Biochemist: The target is an Smr domain-containing protein from Alphaproteobacteria: MVLHPQQIGLLPCSPPSLLEPDLSHGEAPGLDRRTQTKMRRGQVDIEARIDLHGMTQAQAHRELGGFLFDQQAMGRRSVLVITGKGAGGEGVLREAVPRWLNEGDNRRMVRAFSHAAPKDGGEGALYVLLKRLK

The starting antibody Fv, with its heavy (HC) and light (LC) chains each numbered sequentially, is: VH: EVQLVQSGAEVKKPGESLKISCKGSGYDFTGYNIHWVRQAPGQRLEWMGSIDAWNGRPAYNQKFKDRFVFSLDTSVSTAYLQISSLKAEDTAVYYCARAHTTYADYWGQGTTVTVSS VL: DIQMTQSPSSVSASVGDRVTITCSASQGIIFRLNWYQQKPGKAPKLLIYHADFLQSGVPSRFSGSGSGTDFTLTISSLQPEDFATYYCQYARANPSTFGGGTKLEIK

Predicted structure:
């Protein structure tokens, strides 16, 4: 028996998304070319940011989901997610966040993501574009 | 150590204005939101809204969007709550609190506001 | 609008007792529930965030549980300093909503 994510609340377990393919940095189905170019060039109007560095994976995962939900509900489109690079170059959150953005609940809110430009944190951060609420 | 220090108590008449300050120290002020919460005598906590200290963008509870203004001076790590056209029902303790997103881990000591004729 | 209902509104208990306070949301809020303690004349203090994460520096006798609509704060063995009012909060950016509070009094 597969536990439903809402029933346990601690470990988001999203069903496979057969209708929403996984995103990768700078690559999203149906994203217009002008938006892709702006994201790649760091021409992003960052409307909110969250800094996850220093959190455990469990904390950061929950923080990210709540952040995306809140910003989308407020009509915000472009946000910055800071993962940090870690002392000594470790990148646990840097590696995990793209995977979490593709999980079912999060994936439904996210239009695209890409590496941040150096001025906005580079490899230690991501631009995330949120879907508009209808 | 993280601290939020608020300005002192205010006694005002209806129709006047006031501005409460909330100075943060011991942390990166621009890395957190500042939330404003009020508590009328004997009543529950009431969330008024927040302001993102990084970009200055406020979010107001719809109940408080007309007479209440959040602002910042990040050069002195201070958030402000301005209340105009004070009413007797604005009598309350007003708290600022630091929040990473939506949970407030450090709170100011509170500013007591009394509005009476 | 999501309503947060706390119960009981007050509870009397003795040092050493196990106390359970509940908070119910009018619709599902997943794990987006915080718990705060407030003593008379003092600012609230965060105890539990995101339903069951214990805030740093909070004694382990405090625990949170629940998801969806029904949430519980448990104090496993009351200490004298735990007599206070407890608030739950729906943890969203706008609007955030506090429950009505539960006053924990000395029996």
């Amino acid at each position: 028996m597969v536990l439903h994510p809402q029933q346990i609340g601690l470990l988001p377990c999203s069903p496979p998304s057969l209708l929403e393919p996984d995103l990768s940095h700078g690559e999203a189905p149906g994203l217009d070319r002008r938006t892709q170019t702006k994201m790649r060039r760091g021409q992003v109007d960052i409307e909110a940011r969250i800094d996850l560095h220093g959190m455990t994976q469990a904390q950061a995962h929950r923080e990210l989901g709540g952040f995306l939900f809140d910003q989308q509900a407020m009509g915000r489109r472009s946000v910055l997610v800071i993962t940090g690079k870690g002392a000594g170059g470790e990148g646990v959150l840097r590696e995990a966040v793209p995977r979490w953005l593709n999980e079912g609940d999060n994936r439904r809110m996210v239009r695209a993501f890409s590496h941040a430009a150096p001025k906005d944190g580079g490899e230690g951060a991501l631009y995330v574009l949120l879907k508009r609420l209808k | 150590e993280v601290q939020l220090v608020q300005s002192g108590a205010e006694v005002k008449k209806p129709g006047e204005s006031l501005k409460i300050s909330c100075k943060g120290s011991g942390y990166d002020f621009t890395g957190y939101n500042i939330h404003w919460v009020r508590q009328a005598p004997g009543q529950r906590l009431e969330w008024m809204g927040s302001i993102d200290a990084w970009n200055g963008r406020p979010a107001y509870n719809q109940k408080f969007k007309d007479r209440f203004v959040f602002s910042l001076d990040t050069s002195v790590s201070t958030a402000y709550l301005q209340i105009s056209s004070l009413k007797a029902e604005d009598t309350a303790v007003y708290y600022c609190a630091r929040a990473h997103t939506t949970y407030a881990d450090y709170w100011g000591q509170g500013t007591t506001v009394t509005v009476s004729s | 609008d999501i309503q947060m209902t706390q119960s009981p509104s007050s509870v009397s208990a003795s040092v050493g007792d196990r106390v359970t306070i509940t908070c119910s949301a009018s619709q599902g809020i997943i794990f987006r529930l915080n718990w705060y303690q407030q003593k008379p004349g003092k600012a609230p203090k965060l105890l539990i965030y995101h339903a069951d994460f214990l805030q740093s520096g909070v004694p382990s006798r405090f625990s949170g549980s629940g998801s969806g609509t029904d949430f519980t704060l448990t104090i496993s063995s009351l200490q004298p300093e735990d007599f206070a009012t407890y608030y739950c909060q729906y943890a969203r950016a706008n609007p955030s909503t506090f429950g009505g509070g539960t006053k924990l009094e000395i029996k």

Structural biologist: Every structure and binding outcome here is a computational prediction, and none is measured.

Biochemist: What does HC R57N, in CDR-H2, do?

Structural biologist: Predicted binding is about the same, so the starting design stays. HC Arg57 forms salt bridges with target Asp45 and Glu47 and rests against Glu47, whereas asparagine hydrogen-bonds to the Glu47 backbone. That bond may make up for the lost charge pairs, or they may contribute little.

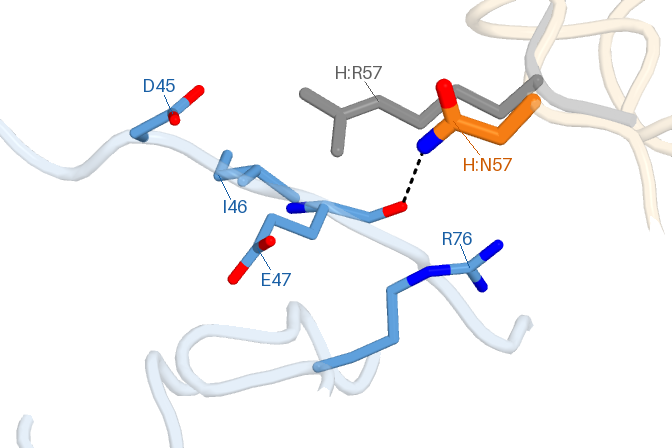
HC R57N is shown with the old side chain in gray, the new one in orange, and target Asp45, Ile46, Glu47 and Arg76 in blue. Only one of the repeated predictions is pictured each time, with dashes for its possible hydrogen bonds; a bond that most other predictions lack is treated as absent in the text.

Biochemist: How about LC F31D, in CDR-L1?

Structural biologist: Predicted affinity falls sharply. LC Phe31 lies against target Arg62, and the aspartate variant cannot be placed reliably on the target. An acid beside an arginine sounds attractive, but the ring's broad surface probably matters more here.

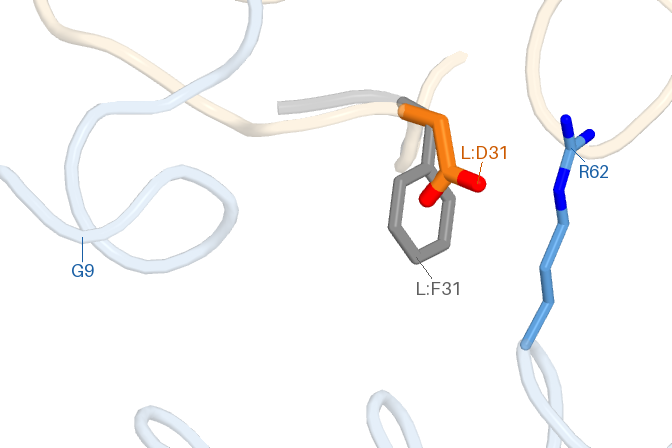
LC F31D is shown with target Gly9 and Arg62.

Biochemist: And LC F31I together with its neighbor, LC R32H?

Structural biologist: The pair is predicted to be very harmful. Besides the ring against target Arg62, it removes LC Arg32, which touches target Phe69 and forms a salt bridge with Asp70. Histidine is shorter and mostly uncharged, but the new contacts are uncertain, and I cannot divide the blame.

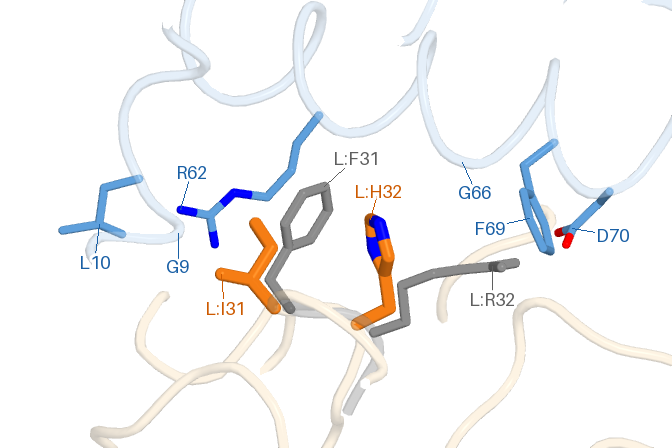
LC F31I and R32H are laid onto the earlier design's pose, near target Arg62, Gly66, Phe69 and Asp70.

Biochemist: Back in CDR-H2, what happens with HC N55Y?

Structural biologist: Predicted binding is much weaker. HC Asn55 hydrogen-bonds to the backbone of target Glu47, and with tyrosine no dependable arrangement emerges. A backbone bond demands precise spacing, which a much larger side chain is unlikely to preserve.

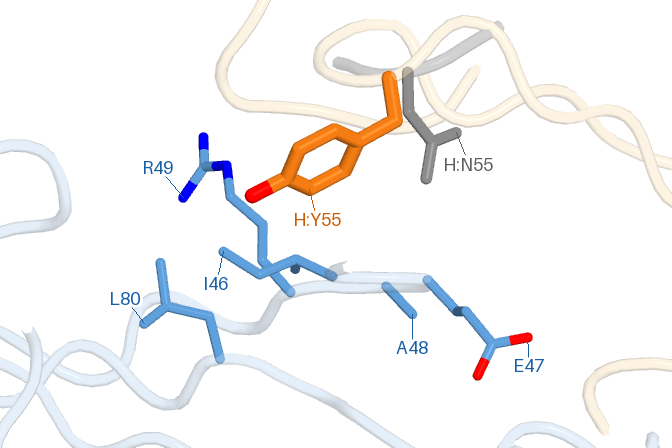
HC N55Y appears beside target Ile46, Glu47, Ala48 and Arg49.

Biochemist: What about LC R92W, in CDR-L3?

Structural biologist: It is predicted to impair binding severely. LC Arg92 only grazes target Asp70 in this design, so its contacts hardly explain the loss. The tryptophan variant's placement is unresolved, and either its bulk or the missing charge could be responsible.

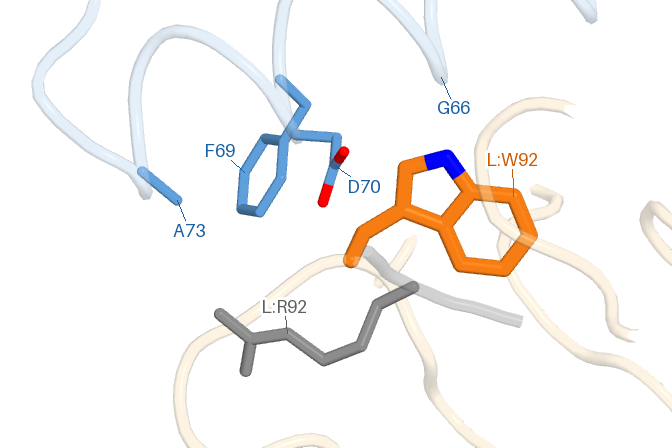
LC R92W is drawn with target Gly66, Phe69, Asp70 and Ala73.

Biochemist: How does HC D52G, in CDR-H2, fare?

Structural biologist: Predicted affinity falls steeply. HC Asp52 makes only glancing contact with target Ala48 and Arg49, yet glycine leaves the binding mode uncertain. Perhaps aspartate supports the loop's shape and glycine loosens it, though the contacts alone don't establish that.

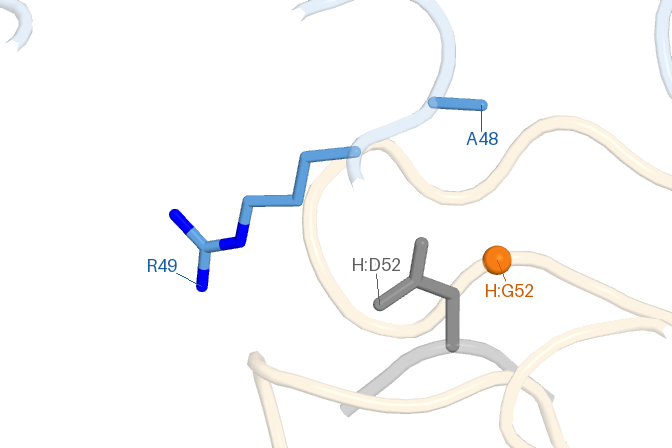
HC D52G is shown next to target Ala48 and Arg49.

Biochemist: What comes of HC H100F, in CDR-H3?

Structural biologist: Predicted binding is much stronger, making this the best design so far. HC His100 sits against target Ile50, while phenylalanine keeps that contact and also reaches Met55 and Glu63. LC His50 gains a hydrogen bond to target Glu63 as well. The larger, nonpolar ring probably suits the greasy isoleucine and methionine better than a polar imidazole does.

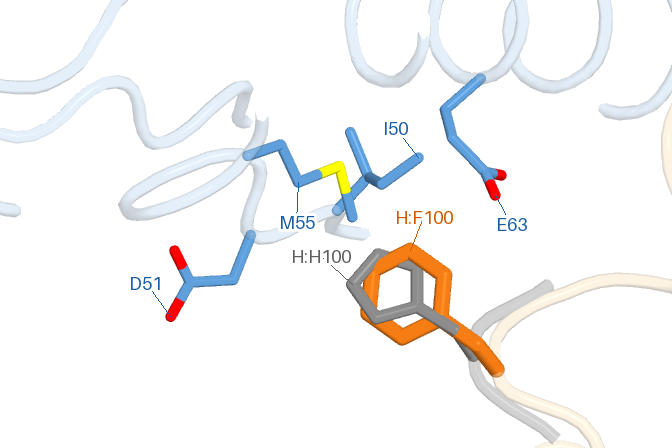
HC H100F appears with target Ile50, Asp51, Met55 and Glu63.

Biochemist: With HC Phe100 carried forward, what do LC F53W in CDR-L2 and LC R92H do together?

Structural biologist: They are predicted to impair binding greatly, and neither is kept. LC Phe53 covers target Ala58, Gln59 and Arg62, and LC Arg92 now leans on target Phe69. The variant gives no trustworthy complex, and either mutation could disturb the fit along this helix.

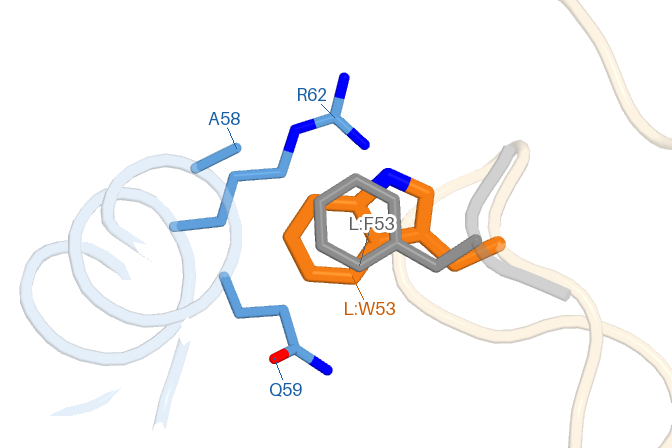
LC F53W is drawn with target Ala58, Gln59 and Arg62.

Biochemist: And LC F53L by itself?

Structural biologist: Predicted binding is far weaker. A branched side chain replaces the flat ring against target Ala58, Gln59 and Arg62, and where the antibody then sits is unclear. Leucine's shape may fit poorly, which need not mean that only a ring is tolerated.

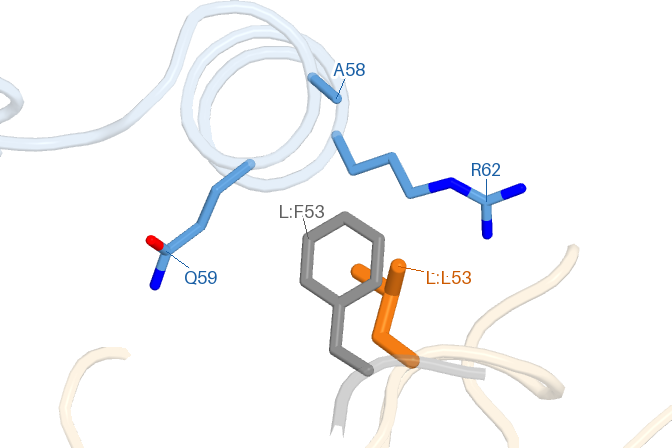
LC F53L is shown beside target Ala58, Gln59 and Arg62.

Biochemist: The next round combines HC Y103R, in CDR-H3, with LC F31Y. What happens?

Structural biologist: Predicted affinity rises, and both join the best design so far. HC Tyr103 touches and hydrogen-bonds to target Glu63, whereas arginine forms a salt bridge with it. LC Tyr31 keeps the ring against target Arg62 and adds a hydrogen bond to its backbone. Meanwhile, HC Phe100 picks up target Asp51, and HC Thr101 trades its hydrogen bond to target Glu63 for contact with Ile50. Both mutations make chemical sense, but neither can be credited alone.

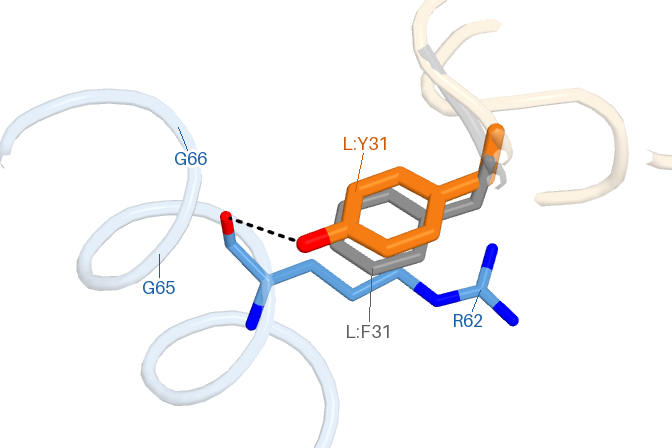
LC F31Y appears with target Arg62, Gly65 and Gly66.

Biochemist: On that background, what does LC P95S do in CDR-L3?

Structural biologist: It is predicted to be helpful and is carried forward. Neither proline nor serine holds a lasting contact with the target, so the effect looks indirect. LC Arg92 settles against target Asp70, LC Asn94 takes over from LC Ala93 against target Met74, and HC Thr101 regains its hydrogen bond to target Glu63. Releasing proline's backbone constraint may let the loop seat better.

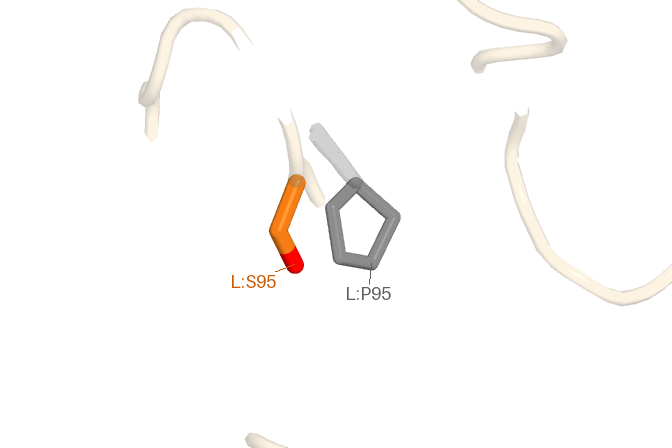
LC P95S is shown with no target residue close enough to be drawn.

Biochemist: What about HC W54H, in CDR-H2?

Structural biologist: Predicted affinity falls a long way. HC Trp54 spans target Ile46, Ala48 and Arg49. Histidine still touches Arg49 and adds a hydrogen bond to it, but loses the nonpolar neighbors. That polar bond apparently cannot replace the indole's broad coverage.

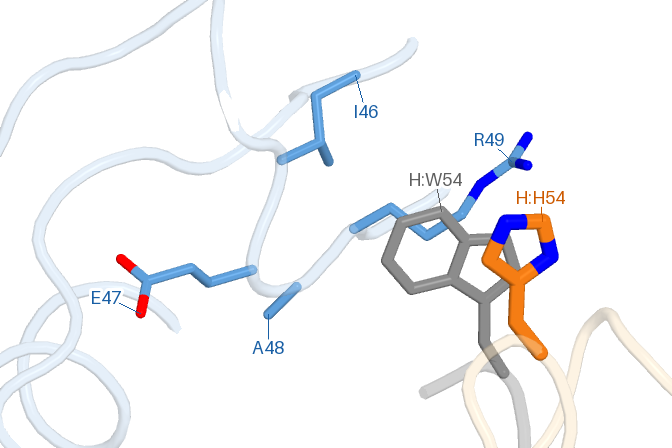
HC W54H is drawn with target Ile46, Glu47, Ala48 and Arg49.

Biochemist: How does LC R92I turn out?

Structural biologist: This mutation is predicted to be very harmful. LC Arg92 by now lies against target Phe69 and Asp70 and forms a salt bridge with the latter, while isoleucine merely touches Asp70. LC Arg32 gains a bridge to that aspartate, but HC Arg57 loses its bridge to target Glu47, and HC Thr101 its bond to target Glu63. Arginine's reach and charge probably both matter, consistent with the tryptophan and histidine variants.

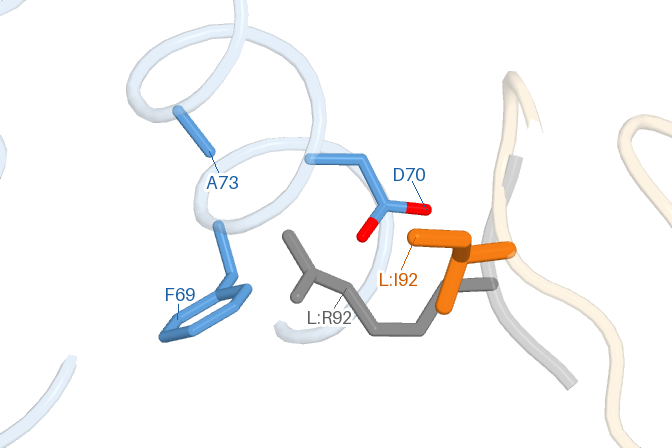
LC R92I appears beside target Phe69, Asp70 and Ala73.

Biochemist: What if HC R103Y restores the tyrosine, alongside LC S95L?

Structural biologist: Predicted binding is weaker, so neither is adopted. At HC 103, the salt bridge to target Glu63 reverts to a hydrogen bond and surface contact. LC Leu95, like serine, has no persistent target contact. The cost could come from the lost charge pair, an altered loop, or both.

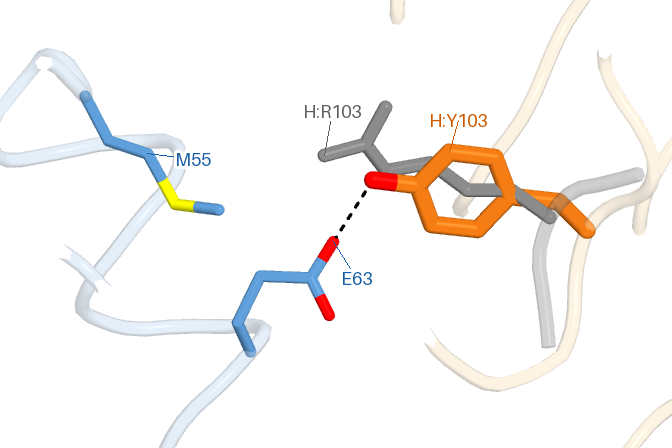
HC R103Y is shown with target Met55 and Glu63.

Biochemist: And HC R57K with LC F53S?

Structural biologist: Together they are predicted to be harmless, with no clear gain, so the best design so far stands. HC Arg57 pairs with target Glu47 but sits near the like charge of target Arg76, while lysine only brushes Arg76. LC Ser53 gives up the ring's coverage of target Ala58, Gln59 and Arg62 for a faint touch on Arg62, and LC His50 loses its hydrogen bond to target Glu63. Reduced repulsion might offset these losses, but the contacts don't explain why serine is tolerated here when leucine earlier is not.

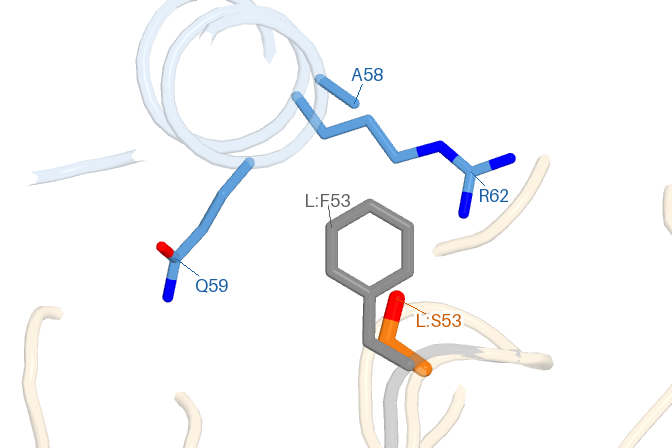
LC F53S is drawn with target Ala58, Gln59 and Arg62.

Biochemist: Which design is best overall?

Structural biologist: The one carrying HC H100F and Y103R with LC F31Y and P95S. Its modelled interface is confident, and its predicted binding is much stronger than the starting design's. Its sequence is: VH: EVQLVQSGAEVKKPGESLKISCKGSGYDFTGYNIHWVRQAPGQRLEWMGSIDAWNGRPAYNQKFKDRFVFSLDTSVSTAYLQISSLKAEDTAVYYCARAFTTRADYWGQGTTVTVSS VL: DIQMTQSPSSVSASVGDRVTITCSASQGIIYRLNWYQQKPGKAPKLLIYHADFLQSGVPSRFSGSGSGTDFTLTISSLQPEDFATYYCQYARANSSTFGGGTKLEIK

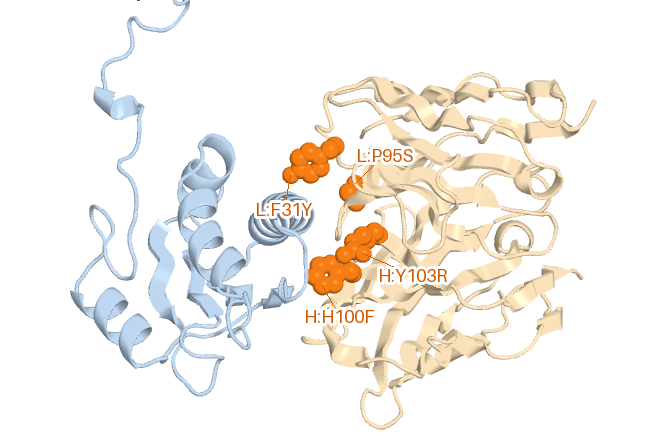
The whole final complex shows the target in pale blue, the binder in pale orange, and side chains that differ from the start as orange spheres.

Biochemist: So what does this target want from a binder?

Structural biologist: The predictions favor broad aromatic side chains on its nonpolar patches: HC Trp54 over target Ile46, Ala48 and the adjoining Arg49, and HC Phe100 against target Ile50 and Met55. Histidine does much worse at both positions.

Along the helix, they favor positive charges facing the acids, with LC Arg92 at target Asp70 and HC Arg103 at target Glu63, plus a ring at LC 31 against target Arg62. The support for HC Arg103 and LC Tyr31 comes only from paired mutations. HC Thr101 and LC Tyr49, His50 and Asp52 add polar contacts to this helix, though no round tests them.

The predictions also favor keeping HC Asn55 for its bond to the target backbone, and serine over proline at LC 95, probably for loop shape. HC 57 looks tolerant, while phenylalanine is the cautious choice at LC 53, where the evidence is mixed. They argue against aspartate at LC 31, leucine at LC 53, tyrosine at HC 55, hydrophobic replacements for LC Arg92, and glycine at HC 52, however slight that position's contact appears.